# Minibinder substitutions against GemA

The target is the bacterial regulatory protein GemA, possibly a single domain of it. Its site is mostly helical, with hydrophobic side chains bordered by charged ones.

Target sequence: MTPKQRKFRADLIQIIHILKAEKGIDDEMYRAILFERYGVDSSTLLDIDELKDFAIILGYKGFETRKAKANREIESHIETTNRGTSTKTQIATILKMWRNSKVVRNKDIAGLLSYCNRILGYIPFSLGMMSKSDASKMINAIKNLK

Starting binder, 73 residues: MKMTETKKRAFRLYKRLLKKDPEIAERILLRRFEGLPEEDIEELIRMGERYFGKEFEELAKLFKKVKRKVRSQ

Structure prediction before any mutation:
């Protein structure tokens, strides 16, 4: 194992211990997770691939690709539609069209909400809080971007 | 499929995890159920219901959610 790999491995173990503390996971539960998932009682017995997996299990986001991050954002907005009137399909369509637009420079959610303000005259708290009519307006507006 | 001590220990862990952080519980179960036939996942749910009864009710919802996610992948 190279010095660079040793450093990376040590950093992963440190991240795991920070996440353990942040989540309030006591030592007994921590060892039980390790045993159930990997058959070991200490993270120092895990290889680099297992350490990356364990960090992700505990909630680490640092390995996310741009695509995986975008998908997580879509899922967050879909979950909120259970309280609003816009459909999950409308929300997914809006996010897909926004991300794929060749005209839009700021493709994050803040840019989309700012554009919603321009089209609808208000900033929706979340995309799921829009009416079906407003969501349809946004789909048409984005479709016609030049 | 037989209810072993290893399975009992795992079910109790998942119940504790669900109470502590549902997202961690879900990530572990996704990995555990990945590659299992749907029949085997359904049998695990039935075993949990038989052995733990009412205690398994909340965890059963998570098992079913993860079963659907694994199937849609």
């Amino acid at each position: 194992m190279t010095p660079k790999q040793r450093k990376f491995r040590a950093d992963l173990i440190q991240i795991i211990h920070i996440l353990k503390a942040e989540k309030g996971i006591d030592d007994e539960m921590y060892r039980a997770i390790l045993f159930e998932r990997y058959g070991v009682d200490s993270s120092t017995l895990l290889d680099i691939d297992e350490l990356k997996d364990f960090a992700i299990i505990l909630g680490y986001k640092g390995f996310e690709t741009r695509k995986a991050k975008a998908n997580r954002e879509i899922e967050s907005h879909i979950e909120t539609t259970n309280r609003g009137t816009s459909t999950k399909t409308q929300i997914a369509t809006i996010l897909k069209m926004w991300r794929n637009s060749k005209v839009v420079r700021n493709k994050d959610i803040a840019g989309l909400l700012s554009y919603c303000n321009r089209i609808l005259g208000y900033i929706p708290f979340s995309l799921g809080m829009m009416s079906k009519s407003d969501a349809s307006k946004m789909i048409n507006a984005i479709k016609n971007l030049k | 499929m037989k209810m072993t001590e290893t399975k009992k220990r795992a079910f109790r862990l998942y119940k504790r995890l669900l109470k502590k952080d549902p997202e961690i519980a879900e990530r572990i179960l996704l990995r555990r159920f990945e590659g299992l036939p749907e029949e085997d996942i359904e049998e695990l749910i039935r075993m949990g219901e038989r052995y733990f009864g009412k205690e398994f009710e909340e965890l059963a919802k998570l098992f079913k959610k993860v079963k659907r996610k694994v199937r849609s992948q």

Binder helices 1 and 2 lie against the target's Met29, Ile33, Ile57 and Leu58, and reach its Lys23, Glu28, Glu36, Arg37 and Asp53. Every structure and binding outcome here comes from prediction, not measurement. Each candidate is made from the running best and compared with it, and substitutions carry forward only where stated.

## R16E + K20R

R16E + K20R is expected to weaken binding. In binder helix 1, Glu16 loses arginine's salt bridge to target Glu28 and only grazes Met29. Arg20 still hydrogen-bonds to the target's Gly24 backbone but loses lysine's packing. Placing an acid near Glu28 may hurt, though neither substitution is isolated.

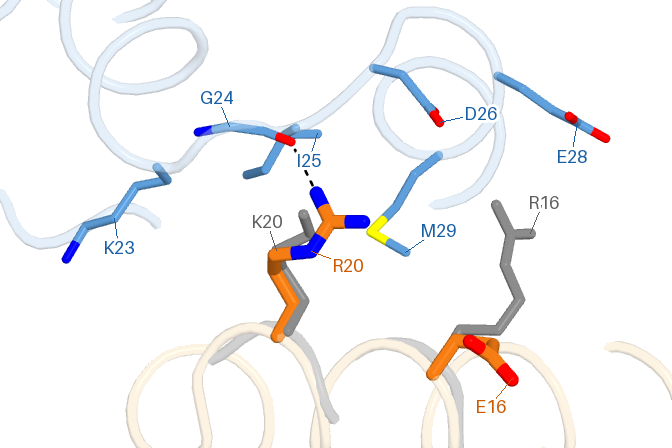
R16E + K20R near target Gly24, Glu28 and Met29, with old side chains gray, new ones orange and target residues blue. Dashes in these pictures mark polar contacts in a single prediction; some don't hold up in repeat predictions, and the text doesn't count them.

## Y14N + I24D

When you put Y14N + I24D into the binder, predicted affinity falls sharply. Beforehand, Tyr14 in helix 1 hydrogen-bonds to target Glu36, and Ile24 in helix 2 rests against target Lys23, Ile57 and Leu58. The variant cannot be placed reliably, perhaps because burying aspartate there is costly.

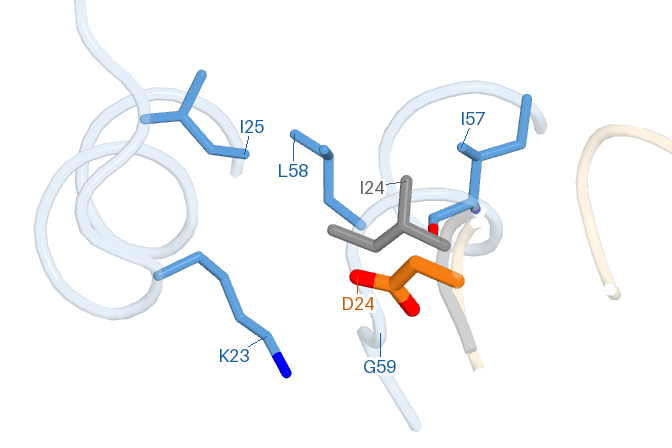
I24D laid onto the earlier pose, near target Lys23, Ile57 and Leu58.

## L13V

With L13V in place, the modelled binder plausibly binds far worse. Leu13 in helix 1 spans target Ala32, Ile33 and Glu36, whereas valine reaches only Ala32. Hydrophobicity without leucine's length appears insufficient.

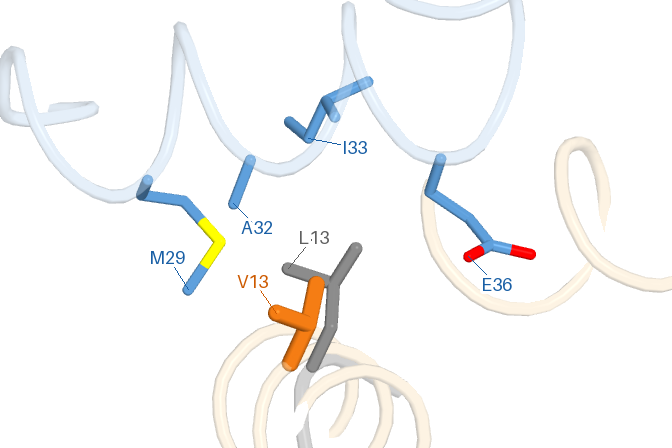
L13V beside target Ala32, Ile33 and Glu36.

## E5P + K20T

It would seem that E5P + K20T leaves predicted affinity higher, and both carry forward. Position 5 in helix 1 has no lasting target contact before or after. Thr20 gives up target Gly24 but keeps Met29, while binder Arg16 gains a salt bridge to target Asp26. These contacts do not clearly explain the gain.

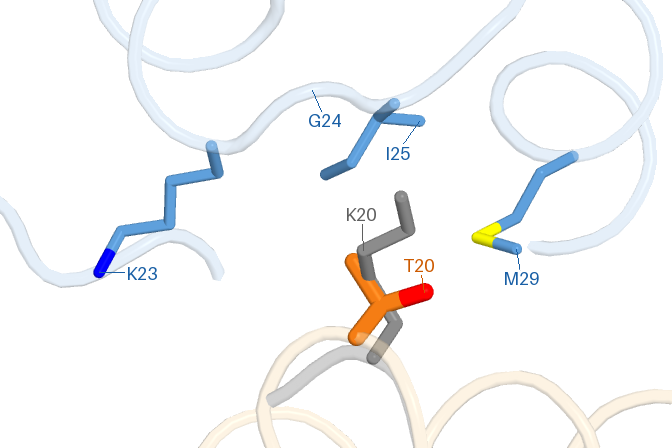
K20T beside target Gly24 and Met29.

## I24Q + R32Y

In our computational screen, I24Q + R32Y is predicted to weaken binding greatly, and no dependable pose emerges. Glutamine makes a hydrophobic contact polar, while tyrosine cannot reproduce the salt bridge from Arg32 in helix 2 to target Glu36. Either could be responsible.

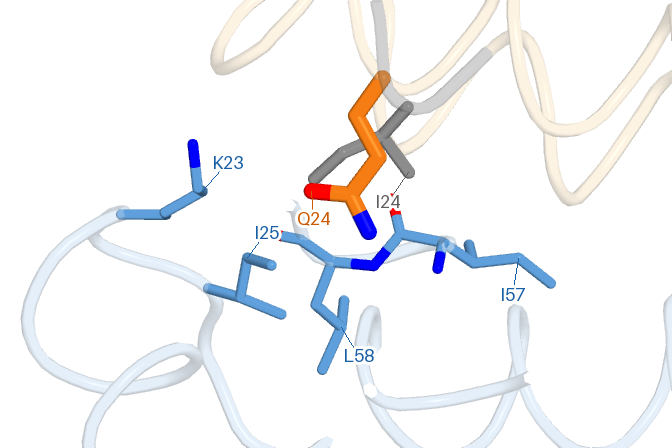
I24Q laid onto the earlier pose, near target Lys23, Ile57 and Leu58.

## R16M + R32H

In the R16M + R32H variant, predicted recognition of the target is far poorer than in the running best. The arginines form salt bridges to target Asp26, Glu28 and Glu36. Without them the binder's placement is uncertain, suggesting that charge pairing helps position it.

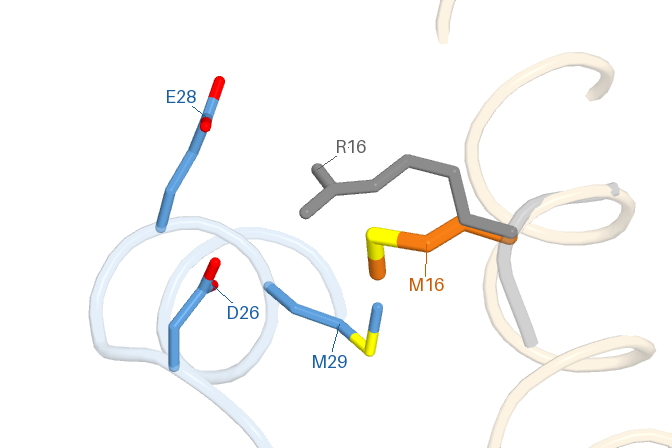
R16M laid onto the earlier pose, near target Asp26, Glu28 and Met29.

## A10S + T20K

A10S + T20K is expected to improve binding and becomes the running best, retaining E5P. Ala10 in helix 1 hardly reaches target Glu36, but serine's hydroxyl hydrogen-bonds to it. The restored Lys20 regains its bond to the target's Gly24 backbone, while binder Arg16 lets go of target Asp26.

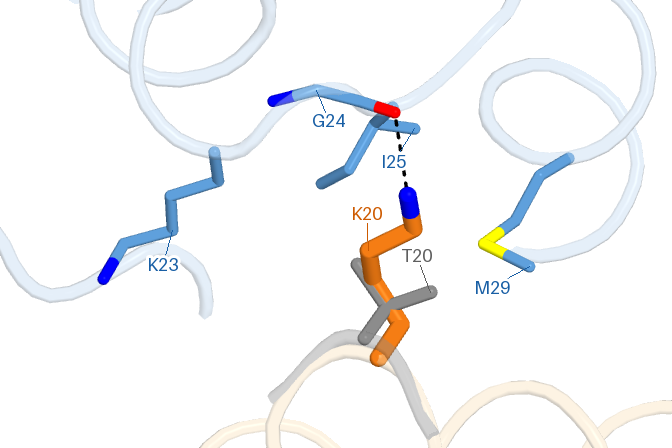
T20K beside target Gly24 and Met29.

## K20T

When you put K20T alone into the binder, predicted affinity roughly holds, and Lys20 stays. Threonine again loses target Gly24 and keeps Met29, so the backbone bond looks dispensable. This points to A10S as the source of the preceding gain.

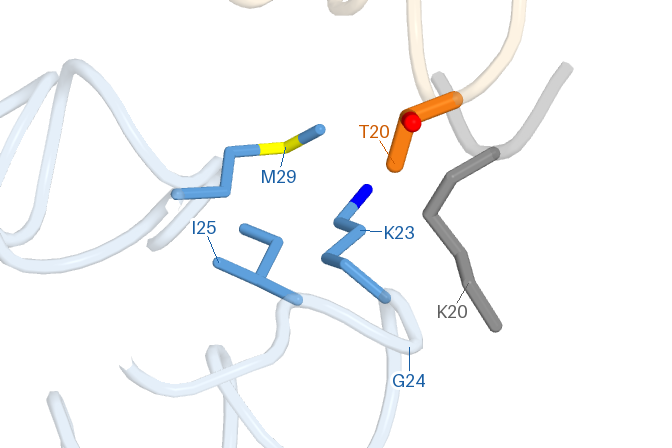
K20T near target Lys23, Gly24 and Met29.

## I28K + R32I

With I28K + R32I in place, modelled binding is much worse. In helix 2, Ile28 originally touches target Ile33 and Ile57, and Arg32 pairs with target Glu36. The variant sits differently, with Lys28 bonding to the backbone of target Gly39 and Phe125, and Ile32 lying near target Leu113 and Ile123. Exchanging charged and hydrophobic positions probably spoils the original fit.

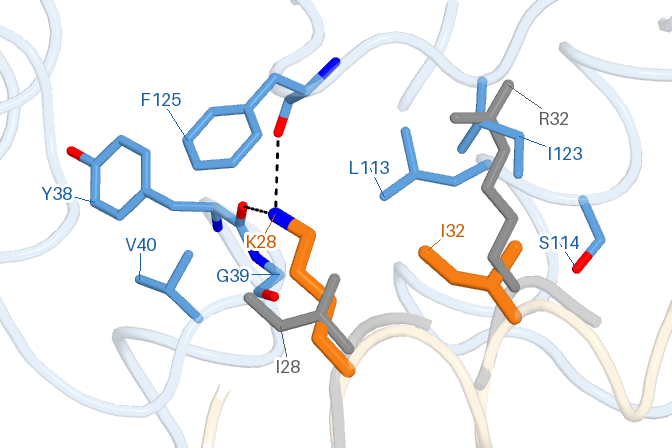
I28K + R32I with the old binder laid onto the new pose, near target Gly39, Leu113, Ile123 and Phe125.

## D21Y

D21Y seems to leave predicted affinity about where it was and is not kept. This binder loop residue trades a salt bridge with target Lys23 for hydrogen bonds to the Lys23 and Gly24 backbone and packing against Lys23 and Ile25. Binder Leu13 and Lys20 lose contacts, possibly cancelling the gains.

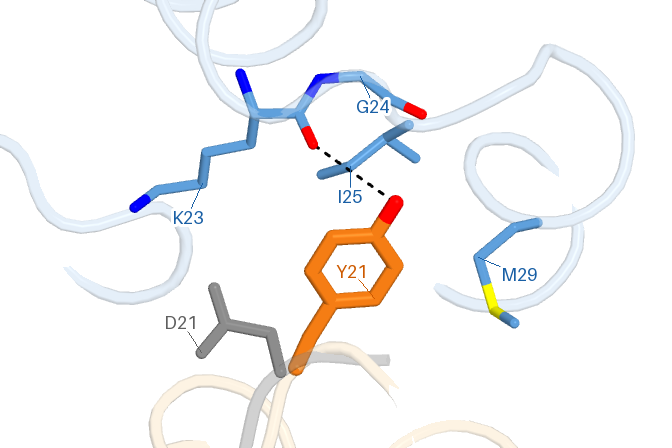
D21Y with the old binder laid onto the new pose, near target Lys23, Gly24 and Ile25.

## Y14F + I24N

Our screen predicts that Y14F + I24N weakens binding severely, leaving no trustworthy pose. Phenylalanine lacks the hydroxyl that bonds to target Glu36, and asparagine is a polar substitute for the isoleucine against target Ile57 and Leu58. Their effects cannot be separated.

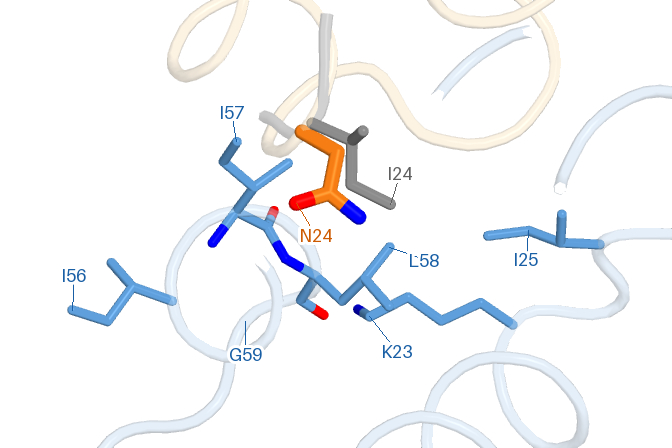
I24N laid onto the earlier pose, near target Lys23, Ile57 and Leu58.

## R27Q

In the R27Q variant, computed recognition about equals that of the running best, which keeps Arg27. Glutamine at this helix 2 position loses the hydrogen bonds to the backbone of target Ile56 and Ile57 but still leans on Ile57. Relief of repulsion from target Lys61 may compensate.

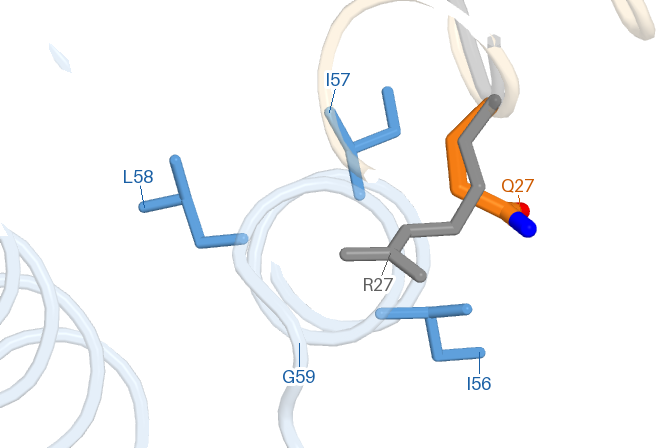
R27Q beside target Ile56 and Ile57.

## K20S + I28R

K20S + I28R is expected to weaken binding greatly, and its pose is unresolved. Serine shortens the side chain that meets target Gly24 and Met29, while arginine brings charge to the position facing target Ile33 and Ile57. Since position 20 tolerates threonine, I28R is the likelier cause, though it is not isolated.

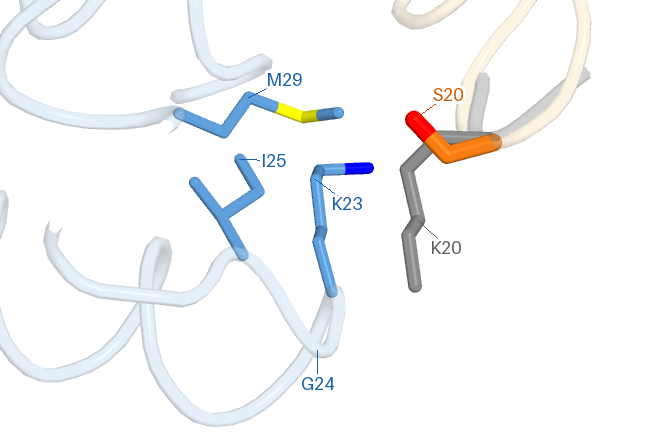
K20S laid onto the earlier pose, near target Gly24 and Met29.

## R27K + R31Y

When you put R27K + R31Y into helix 2, predicted affinity drops steeply. Lys27 keeps the backbone bond to target Ile56 but loses that to Ile57. Tyr31 still lies against target Arg37 and Ile57, but a hydrogen bond replaces the salt bridge to Asp53. The lost charge pairing may matter.

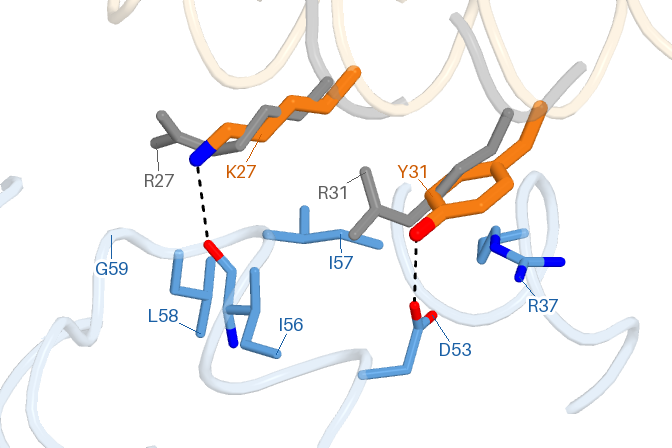
R27K + R31Y beside target Arg37, Asp53, Ile56 and Ile57.

## R27W

With R27W in place, the modelled binder plausibly binds much worse. Tryptophan abandons arginine's backbone bonds and settles against target Arg37, Tyr38, Phe54 and Ile57. Despite some new contacts, binder Leu13, Arg16 and Lys20 lose target Ile33, Glu28 and Met29, respectively. The bulky ring probably shifts the interface.

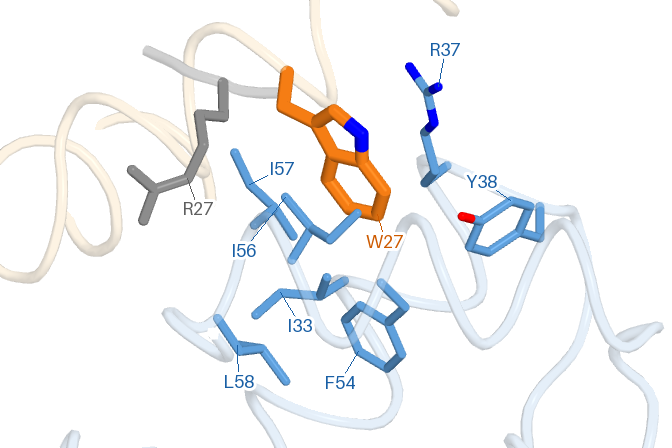
R27W among target Arg37, Tyr38, Phe54 and Ile57.

## R16F + R31K

It would seem that R16F + R31K leaves predicted affinity far lower. Phe16 touches target Met29 but cannot pair with Glu28. Lys31 remains by target Arg37 but loses Asp53 and Ile57, suggesting that charge alone does not reproduce arginine's reach. Binder Leu17 and Lys20 also lose target Met29.

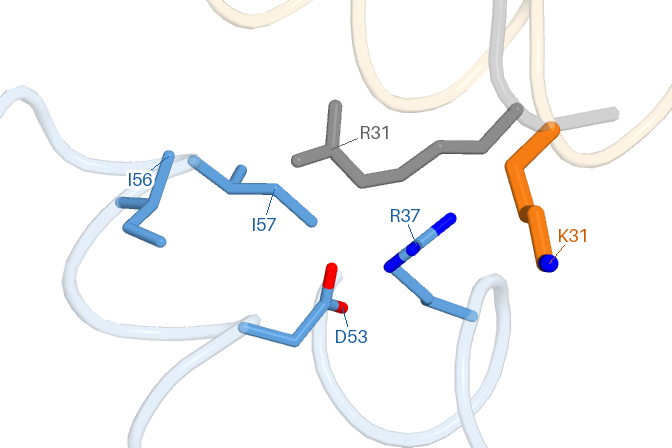
R31K beside target Arg37, Asp53 and Ile57.

## R31V

In our screen, R31V is predicted to weaken binding drastically, with no reliable placement. Valine is short and uncharged, so it presumably can neither pair with target Asp53 nor span Arg37 and Ile57. Binder Arg31 appears valuable despite the like charge of target Arg37.

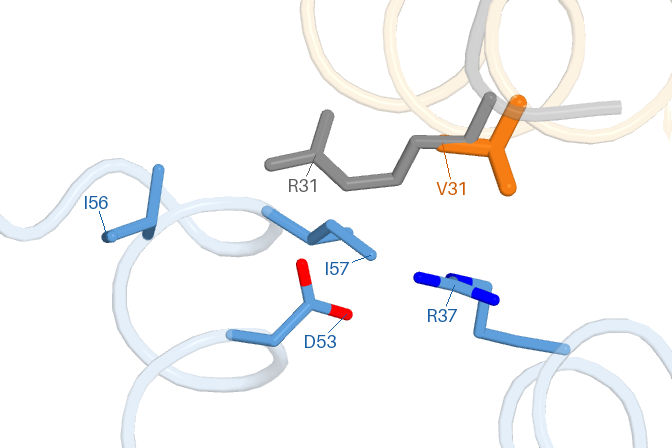
R31V near target Arg37, Asp53 and Ile57.

## I28L

In the I28L variant, predicted recognition improves over the running best, and the substitution is kept. Leucine preserves contact with target Ile33 and Ile57 and adds Glu36 and Arg37. Branching farther from the backbone seemingly lets the same hydrophobic volume fit better.

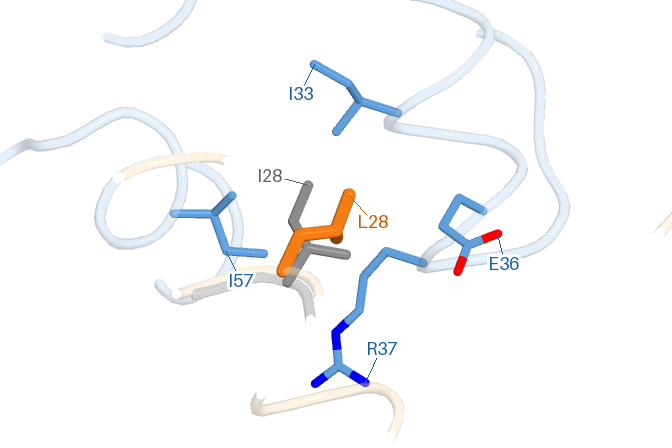
I28L among target Ile33, Glu36, Arg37 and Ile57.

## E5P + A10S + I28L

The overall best design carries E5P + A10S + I28L. Its interface is confidently modelled, and it is predicted to bind far better than the starting binder.

Final sequence: MKMTPTKKRSFRLYKRLLKKDPEIAERLLLRRFEGLPEEDIEELIRMGERYFGKEFEELAKLFKKVKRKVRSQ

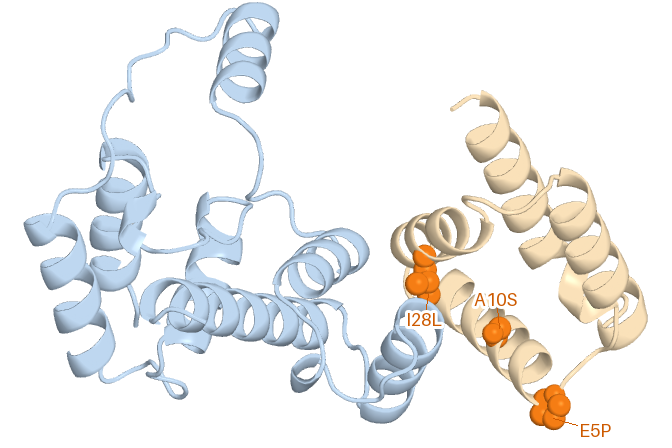
The final complex, with the target pale blue, the binder pale orange and the side chains changed from the start as orange spheres.

## What GemA wants from a binder

The predictions favor a closely fitted hydrophobic center, with binder Leu13, Leu17, Ile24 and Leu28 covering target Met29, Ile33, Ile57 and Leu58. Shape counts, as leucine outperforms valine at 13 and isoleucine at 28.

Around that center, they favor binder Arg31 pairing with target Asp53, and a small hydrogen-bond donor, Ser10, facing target Glu36. Binder Tyr14 and Arg32, also at Glu36, and Arg16, at target Glu28, look worth keeping, although their replacements occur only in pairs. Binder positions 20, 21 and 27 tolerate threonine, tyrosine and glutamine, respectively, while the contribution of Pro5 remains unresolved.

The predictions argue against shortening Leu13, replacing Arg31 or putting tryptophan at 27. On the evidence of paired substitutions, they also disfavor polar or charged side chains at 24 and positive charge at 28.